# Shaping a minibinder against a bacterial nucleotidyltransferase family protein

A histidine sits in a loop flanked by pairs of prolines on the target, a bacterial nucleotidyltransferase family protein. The site also includes hydrophobic strand residues, several aspartates and an arginine on a helix.

Target sequence: MAASDLFTRKEQDFLKTLLDEGVEFMVVGLAAAALQGVPAVTQDIDLWFAHRGDEKMIGALRKAGVSYIPPSEHNPPLLVGEAADLFDVVAHMHGLGSFEEERAHAKIVKIGRMNLPVLSLERIIASKEATGRPKDLAILPVLRDALRVID

Starting binder, 90 residues: SKEFKREVREVKEEDEEFGGLKPKDFSNGKSKKQLIEFVKDVLKEAKDEDDKKWLKDLLKFAKSYTYFSLDLFAIFLIVLVFKKRIEENQ

Computed backbone of the complex, before any changes:
Amino acid sequence: MAASDLFTRKEQDFLKTLLDEGVEFMVVGLAAAALQGVPAVTQDIDLWFAHRGDEKMIGALRKAGVSYIPPSEHNPPLLVGEAADLFDVVAHMHGLGSFEEERAHAKIVKIGRMNLPVLSLERIIASKEATGRPKDLAILPVLRDALRVID
Amino acid sequence: SKEFKREVREVKEEDEEFGGLKPKDFSNGKSKKQLIEFVKDVLKEAKDEDDKKWLKDLLKFAKSYTYFSLDLFAIFLIVLVFKKRIEENQ
Repeated sequence: MAASDLFTRKEQDFLKTLLDEGVEFMVVGLAAAALQGVPAVTQDIDLWFAHRGDEKMIGALRKAGVSYIPPSEHNPPLLVGEAADLFDVVAHMHGLGSFEEERAHAKIVKIGRMNLPVLSLERIIASKEATGRPKDLAILPVLRDALRVID
Repeated sequence: SKEFKREVREVKEEDEEFGGLKPKDFSNGKSKKQLIEFVKDVLKEAKDEDDKKWLKDLLKFAKSYTYFSLDLFAIFLIVLVFKKRIEENQ
């Protein structure tokens, strides 16, 4: 499966807008695993932002027709807009270092001319092990098998 | 969260089917005040404590001077989801 098949044209344009505006982010979660060749089915595309809610992020989102609803004690962060229907903003990354530390080791997945930073499969596994929810634990065998093959 | 995003899509489609609102309809102070009143009305009807807390946060967000048009429309859609949930529980 080609990486471009994971995203619609509108979703690719959205990600390109973020990159062109200099927003620092990584794709994480099962979408990140799928981009690295894992045969995983996911309906969500999780984004980890270096500076969640800053002016650069919000401005880039608005340029792409997407509104950012900030988190509170009572609601998660939300992206609202057609291009971002499947995108989620990660509130916390359990079991990992800082964004800067993890970004230094991110994989780069090329989609057309776009160079998409993606959390490595090894780090996805570490994060799911740390989170420990039943759904996270259930997918670990598939991820570990893929890591051995992909190297 | 996935279910919530699907609900937002559904209310948007339903609203559009009946000549619904668009981001440009939230471009002035009158429409902002109308949205604030709508959020307050839904908050009065809400019974679930977590829903009430979320609606209170959305009300604060709707009152922010830095949000207009696109952002206010996003709030409108979210509040429509809560209104639909309340109606389904009656």

All structures and binding outcomes here are computed, and none has been checked by experiment. Every swap is made in the binder. Each mutant is built from and compared with the incumbent, the best design so far.

## 1. Position 71

What does glutamate in place of Asp71 do? The mutant is predicted to bind more weakly. Aspartate, on binder helix 5, forms a salt bridge with target Arg62 and a hydrogen bond to target Ser67. Glutamate keeps the bridge but only packs against the serine. The pose shifts, and binder Lys5 loses part of its hold, suggesting that reach matters as well as charge.

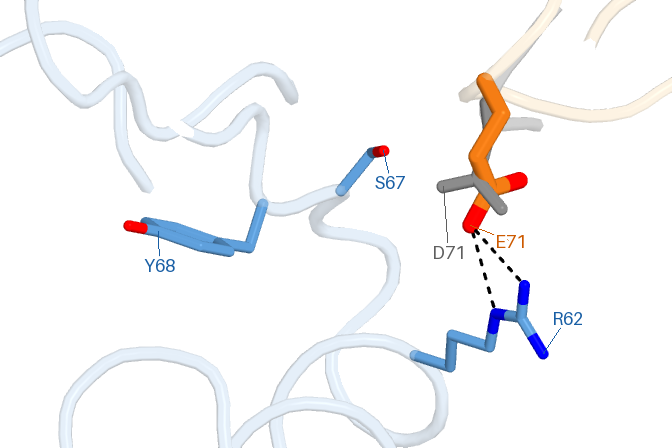
Glutamate in place of Asp71 near target Arg62, Ser67 and Tyr68, with the old side chain gray, the new one orange and target residues blue. Each close-up shows one of several predicted models, with close polar atoms joined by dashes; the description keeps to bonds found in a majority of the models.

## 2. Positions 58, 61, 67 and 70

How does the binder fare with phenylalanine in place of Leu58, methionine in place of Phe61, leucine in place of Tyr67 and alanine in place of Leu70? The predicted effect is strongly negative, and no reliable pose emerges. In the incumbent, Phe61 covers target Ile69 and Pro70, while Leu70 lies against target Arg62 and Gly65 through Ser67. The other two only graze the target. Lost packing is a plausible cause, but no swap is isolated.

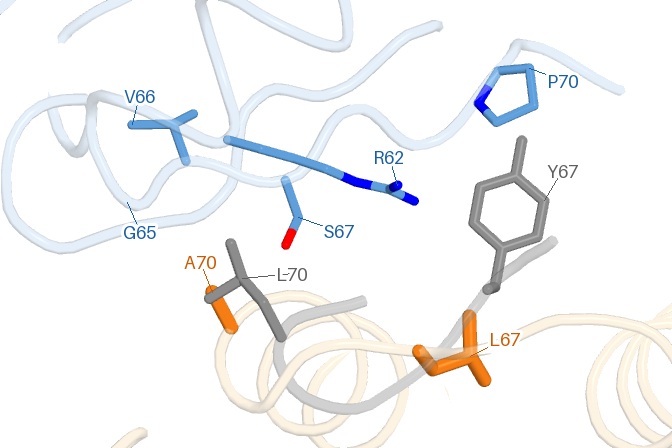
Alanine in place of Leu70 and leucine in place of Tyr67, with target Arg62, Ser67 and Pro70.

## 3. Position 71

What about threonine in place of Asp71? The calculation strongly disfavors it and finds no convincing pose. Threonine can hydrogen-bond but has no charge to pair with target Arg62. Since glutamate does less harm, the negative charge appears important.

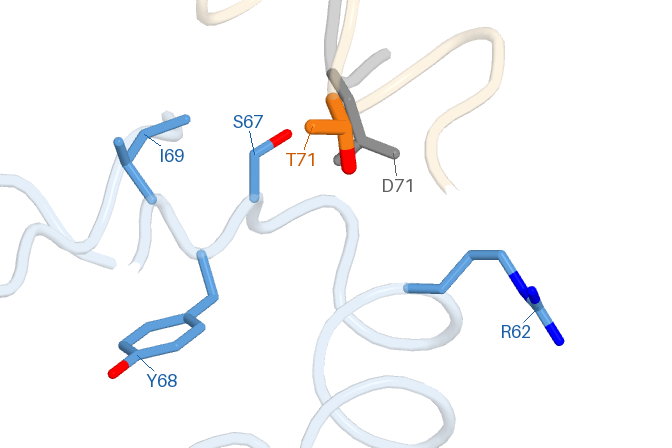
Threonine in place of Asp71 beside target Arg62 and Ser67.

## 4. Positions 8, 39, 61 and 66

What follows from isoleucine in place of Val8, threonine in place of Val39, isoleucine in place of Phe61 and aspartate in place of Thr66? Predicted binding is about the same, and the incumbent stays. Ile8 packs against target Val80, which valine only brushes, while Ile61 keeps target Pro70 but loses Ile69. Neither Thr39 nor Asp66 makes steady contact. Gains and losses may cancel.

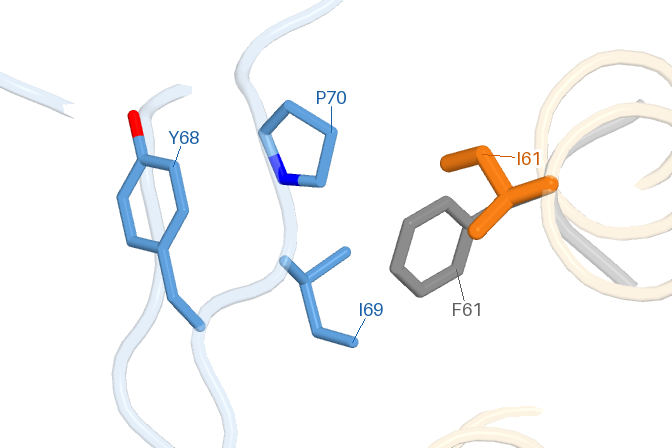
Isoleucine in place of Phe61 beside target Ile69 and Pro70.

## 5. Positions 9, 53, 74 and 75

What happens with glutamate in place of Arg9, methionine in place of Lys53, leucine in place of Ala74 and valine in place of Ile75? The mutant is predicted to bind far more weakly, with no dependable pose. Arg9 normally rests on target Asp85, which could repel glutamate. Ala74 already meets target Val80, so leucine might crowd it. The changes opposite target His74 and Ile69 could also contribute.

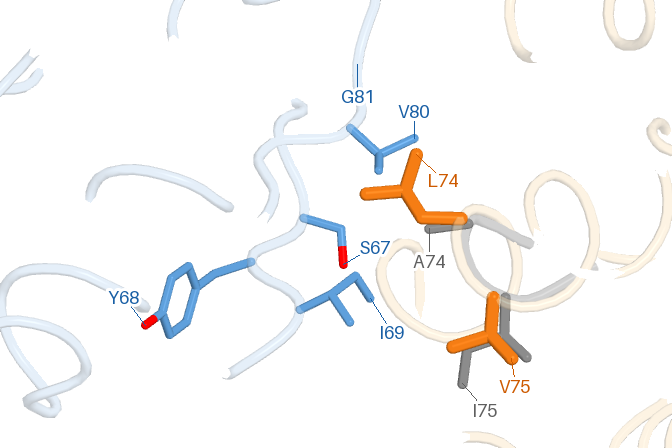
Leucine in place of Ala74 and valine in place of Ile75, overlaid on the incumbent's pose near target Ile69 and Val80.

## 6. Positions 57, 71 and 74

What comes of threonine in place of Asp57 and tyrosine in place of both Asp71 and Ala74? The predicted effect is strongly negative, leaving the pose unresolved. The mutant removes the carboxylates that engage target Ser72 and Arg62, and puts a large ring where a methyl group meets target Val80. Any of these could be costly.

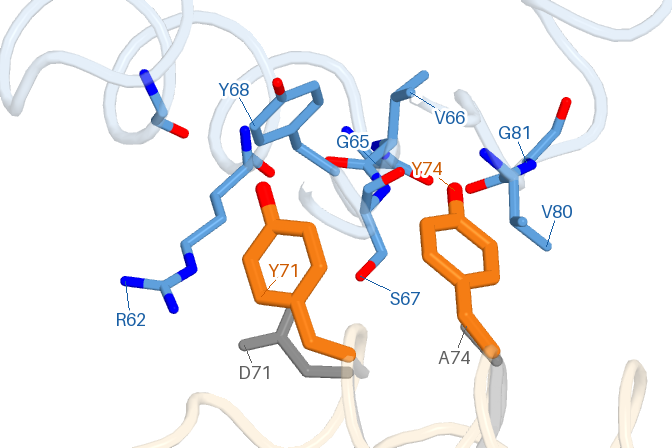
Tyrosine in place of Asp71 and Ala74, overlaid on the incumbent's pose near target Arg62, Ser67 and Val80.

## 7. Positions 70, 75 and 78

What is the effect of alanine in place of Leu70 and valine in place of both Ile75 and Ile78? The calculation disfavors the combination. Ala70 makes a backbone hydrogen bond to target Ser67 but loses leucine's packing, and Val78 no longer brushes target Leu78. All three swaps shorten side chains on helix 5, which probably loosens its fit.

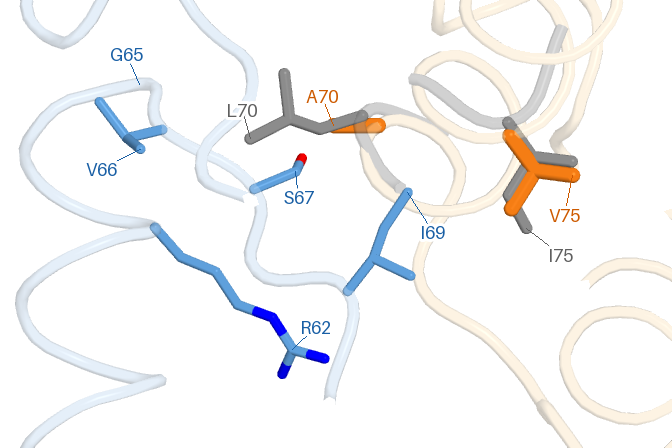
Alanine in place of Leu70 and valine in place of Ile75, with target Arg62, Ser67 and Ile69.

## 8. Position 54

What does arginine in place of Trp54 do? The mutant is predicted to bind more tightly and becomes the incumbent. From helix 4, tryptophan packs on target Asn75 and Pro76. Arginine packs on target His74 and Asn75, and hydrogen-bonds to Asn75 through both side chain and backbone. Binder Asp57 also gains a bond to the backbone of target Glu73. This polar loop seems to suit a flexible hydrogen-bond donor better than a bulky ring.

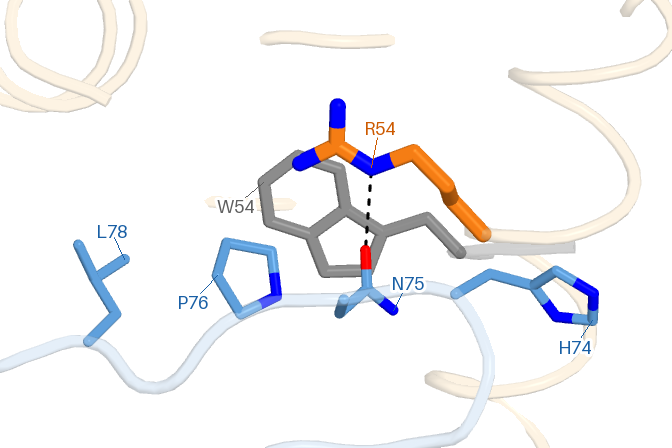
Arginine in place of Trp54 beside target His74, Asn75 and Pro76.

## 9. Positions 2, 53, 68 and 70

How does the binder fare with asparagine in place of both Lys2 and Phe68, leucine in place of Lys53 and glutamine in place of Leu70? The predicted effect is positive, and all four swaps carry forward. Gln70 still packs on target Gly65 and hydrogen-bonds to Ser67 and the Val66 backbone. Leu53 keeps contact with target His74. Asn2 gives up the salt bridge to target Asp44, and Asn68 only skims target Arg62. Glutamine's bonds may outweigh those losses, though its share cannot be separated.

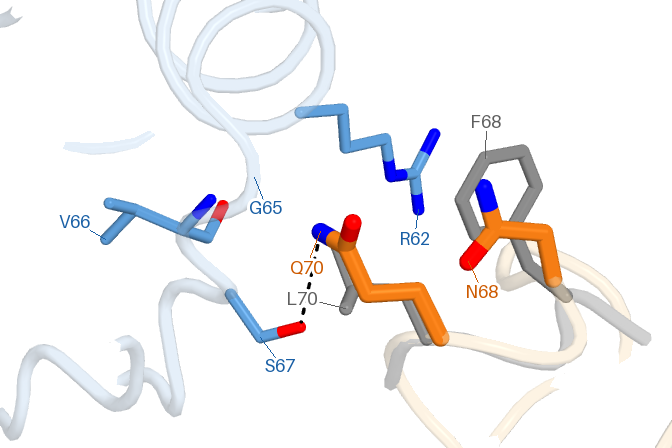
Glutamine in place of Leu70 and asparagine in place of Phe68, with target Arg62, Gly65, Val66 and Ser67.

## 10. Positions 5, 53 and 71

What happens with tyrosine in place of Lys5, aspartate in place of Leu53 and lysine in place of Asp71? The calculation strongly disfavors this mutant and cannot place it reliably. Lys5, on helix 1, forms a salt bridge with target Asp88 and hydrogen-bonds to the backbone of Ala84, Asp85 and Phe87, a role tyrosine is unlikely to fill. Lys71 would face target Arg62 with like charge, and Asp53 replaces a hydrophobic contact with target His74.

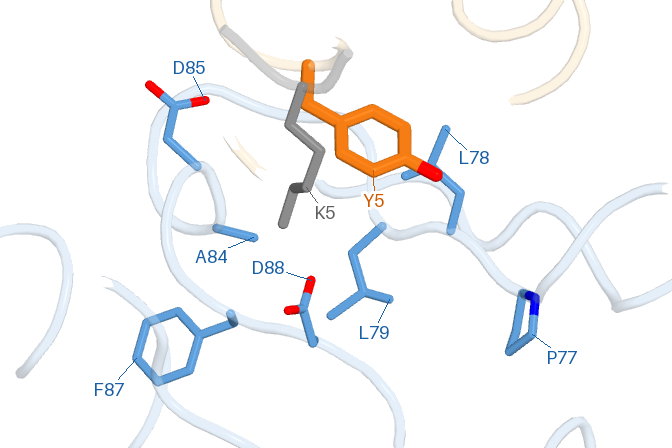
Tyrosine in place of Lys5, overlaid on the incumbent's pose near target Asp85, Phe87 and Asp88.

## 11. Positions 5, 8, 70 and 71

What about leucine in place of both Lys5 and Val8, arginine in place of Gln70 and asparagine in place of Asp71? Binding is predicted to be much weaker, with no trustworthy pose. Leu5 has no amine to offer target Asp88 or the nearby backbone, and Asn71 has no charge for target Arg62. Losing these salt bridges is a likely cause, though the other swaps may add to it.

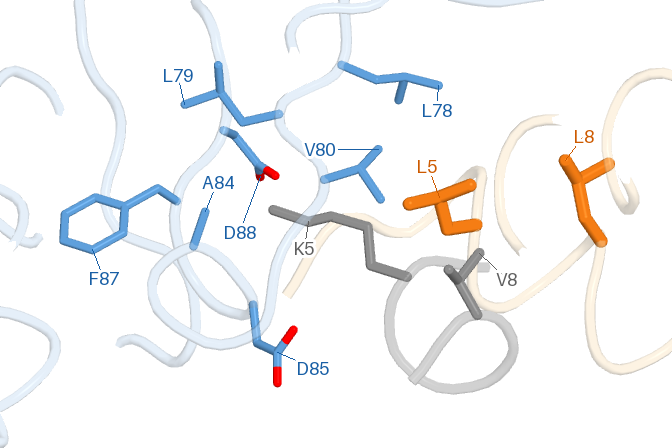
Leucine in place of Lys5 and Val8, with target Val80, Asp85 and Asp88.

## 12. Positions 5, 57 and 71

What follows from arginine in place of Lys5, serine in place of Asp57 and glutamine in place of Asp71? The predicted effect is strongly negative, and the pose is uncertain. Arg5 preserves the charge facing target Asp88, but the binder loses its carboxylates opposite the target's His74 loop and Arg62. Arginine's own fit therefore cannot be judged.

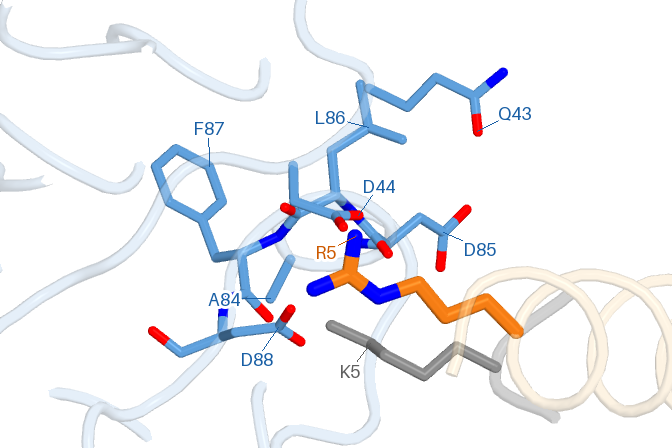
Arginine in place of Lys5, overlaid on the incumbent's pose near target Asp44, Asp85 and Asp88.

## 13. Position 41

What does glutamate in place of Asp41 do? The predicted effect is neutral, and the swap is not kept. Neither side chain at this helix 3 position steadily touches the target, and the charge is unchanged.

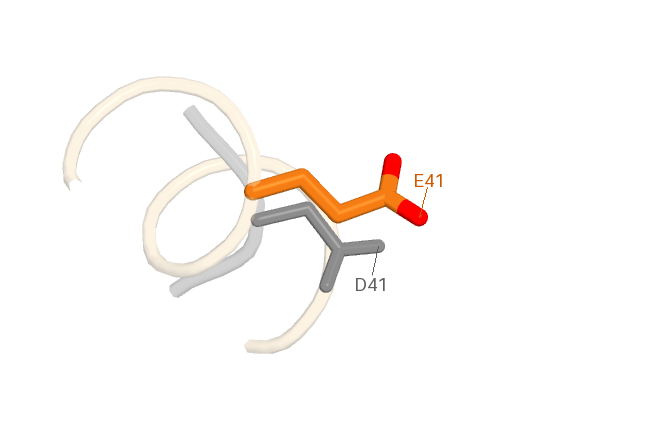
Glutamate in place of Asp41, with no target residue near enough to draw.

## 14. Positions 2, 57 and 74

What comes of arginine in place of Asn2, glutamate in place of Asp57 and lysine in place of Ala74? The mutant is strongly disfavored by the calculation, which yields no credible pose. Asp57 fits closely against target Ser72 through His74, so glutamate may overreach. Lys74 would bring bulk and charge to hydrophobic target Val80. Asn2 has little contact to lose, but the blame cannot be assigned.

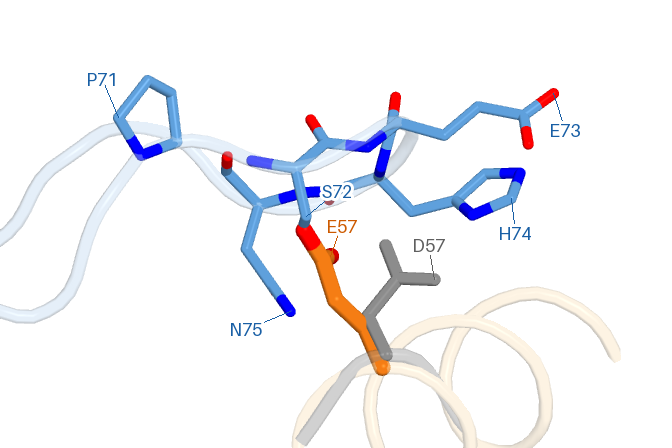
Glutamate in place of Asp57, overlaid on the incumbent's pose near target Ser72, Glu73 and His74.

## 15. Position 57

What about serine in place of Asp57, on its own? This mutant is predicted to bind more weakly. Aspartate hydrogen-bonds to target Ser72 and His74 and to the backbone of Glu73 and His74. Serine merely grazes Ser72 and Asn75, apparently unable to reproduce the carboxylate's network.

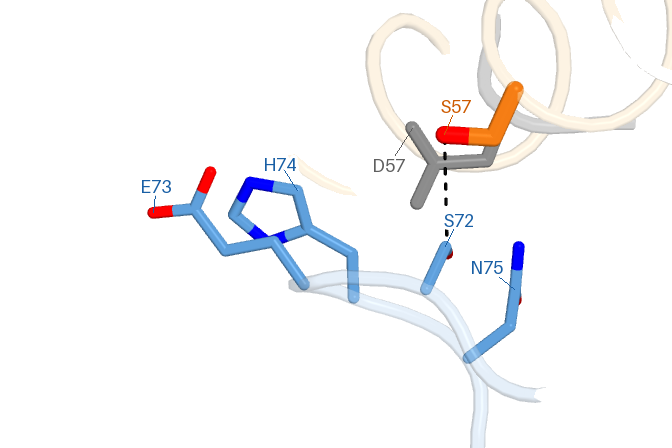
Serine in place of Asp57 beside target Ser72 through Asn75.

## 16. Position 9

What is the effect of lysine in place of Arg9? Predicted binding is essentially unchanged, so arginine stays. Lysine keeps the salt bridge to target Asp85, although the packing there goes, as does a bond from binder Gln70 to target Ser67. Either positive side chain seems adequate.

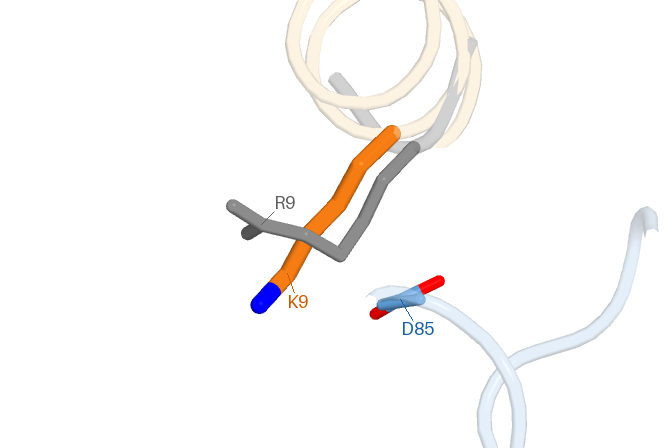
Lysine in place of Arg9 beside target Asp85.

## 17. Position 2

What does glutamine in place of Asn2 do? The calculation shows no clear preference, and the incumbent stands. Asparagine scarcely reaches target Asp44, whereas glutamine packs on it and hydrogen-bonds to both Asp44 and Asp88. The contacts do not explain the lack of gain.

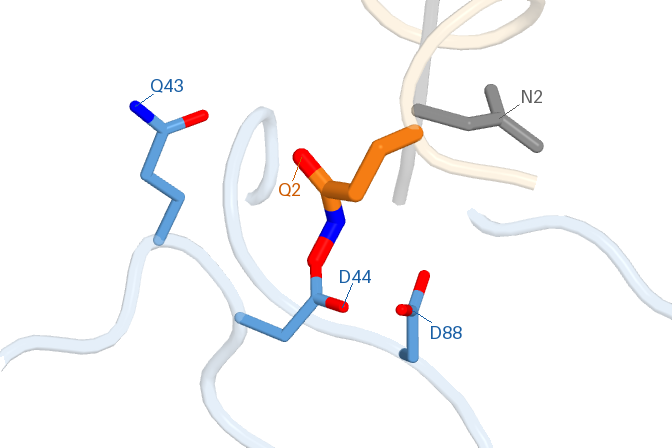
Glutamine in place of Asn2 near target Gln43, Asp44 and Asp88.

## 18. Positions 8, 41 and 61

How does the binder fare with isoleucine in place of Val8, glutamate in place of Asp41 and tyrosine in place of Phe61? It is predicted to bind more tightly, and all three swaps are kept. Ile8 packs on target Val80, while Tyr61 preserves the ring's contact with target Ile69 and Pro70. Binder Asn2 gains a bond to the backbone of target Gln43, and binder Asn68 settles against target Arg62. Glu41 is neutral alone, so the gain probably involves Ile8, Tyr61 or both.

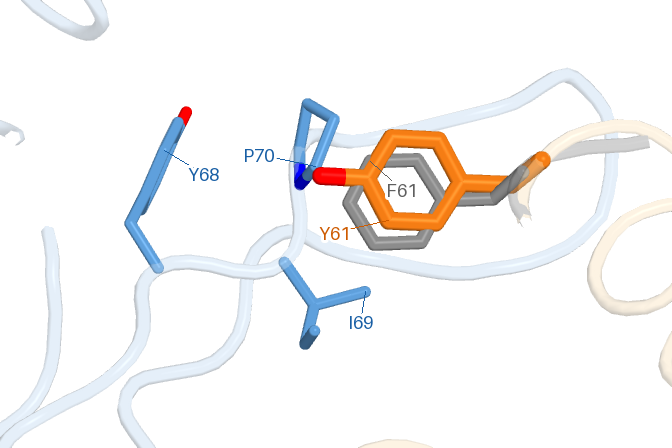
Tyrosine in place of Phe61 beside target Tyr68, Ile69 and Pro70.

## What this target wants from a binder

Mutant 18 is the best design overall. It has a confidently modelled interface and is predicted to bind far more tightly than the start.

Final binder: SNEFKREIREVKEEDEEFGGLKPKDFSNGKSKKQLIEFVKEVLKEAKDEDDKLRLKDLLKYAKSYTYNSQDLFAIFLIVLVFKKRIEENQ

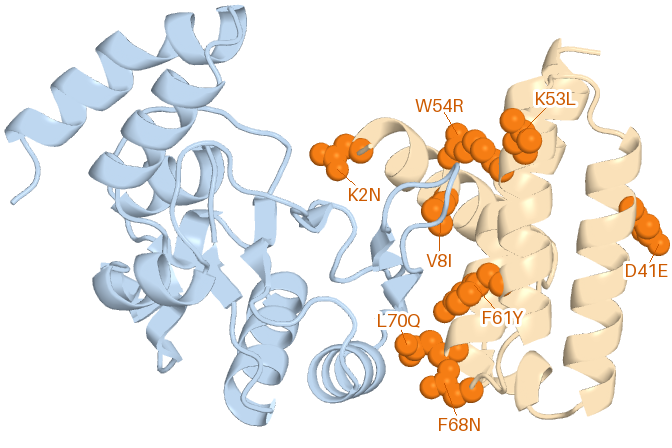
The final complex, with the target pale blue, the binder pale orange and side chains that differ from the start as orange spheres.

The predictions favor short, charged aspartates at binder position 71, facing target Arg62 and Ser67, and at 57, facing the target's Ser72 to His74 loop. They also favor arginine at 54, bonding to target Asn75. Single swaps support all three choices.

On helix 1, the favored designs keep Lys5 against target Asp88 and the neighboring backbone, although it is never changed alone. Either arginine or lysine serves at 9, opposite target Asp85.

Evidence from combined swaps favors glutamine at 70 along target Gly65 to Ser67, an aromatic ring at 61 over target Ile69 and Pro70, and leucine at 53 against target His74. Around target Val80, the best design has isoleucine at 8 and 78 and a small alanine at 74.

The predictions argue against lengthening or neutralizing Asp71 and against shrinking Asp57. Less certainly, they discourage bulk at 74, negative charge at 9 and trimming the hydrophobic side chains of helix 5.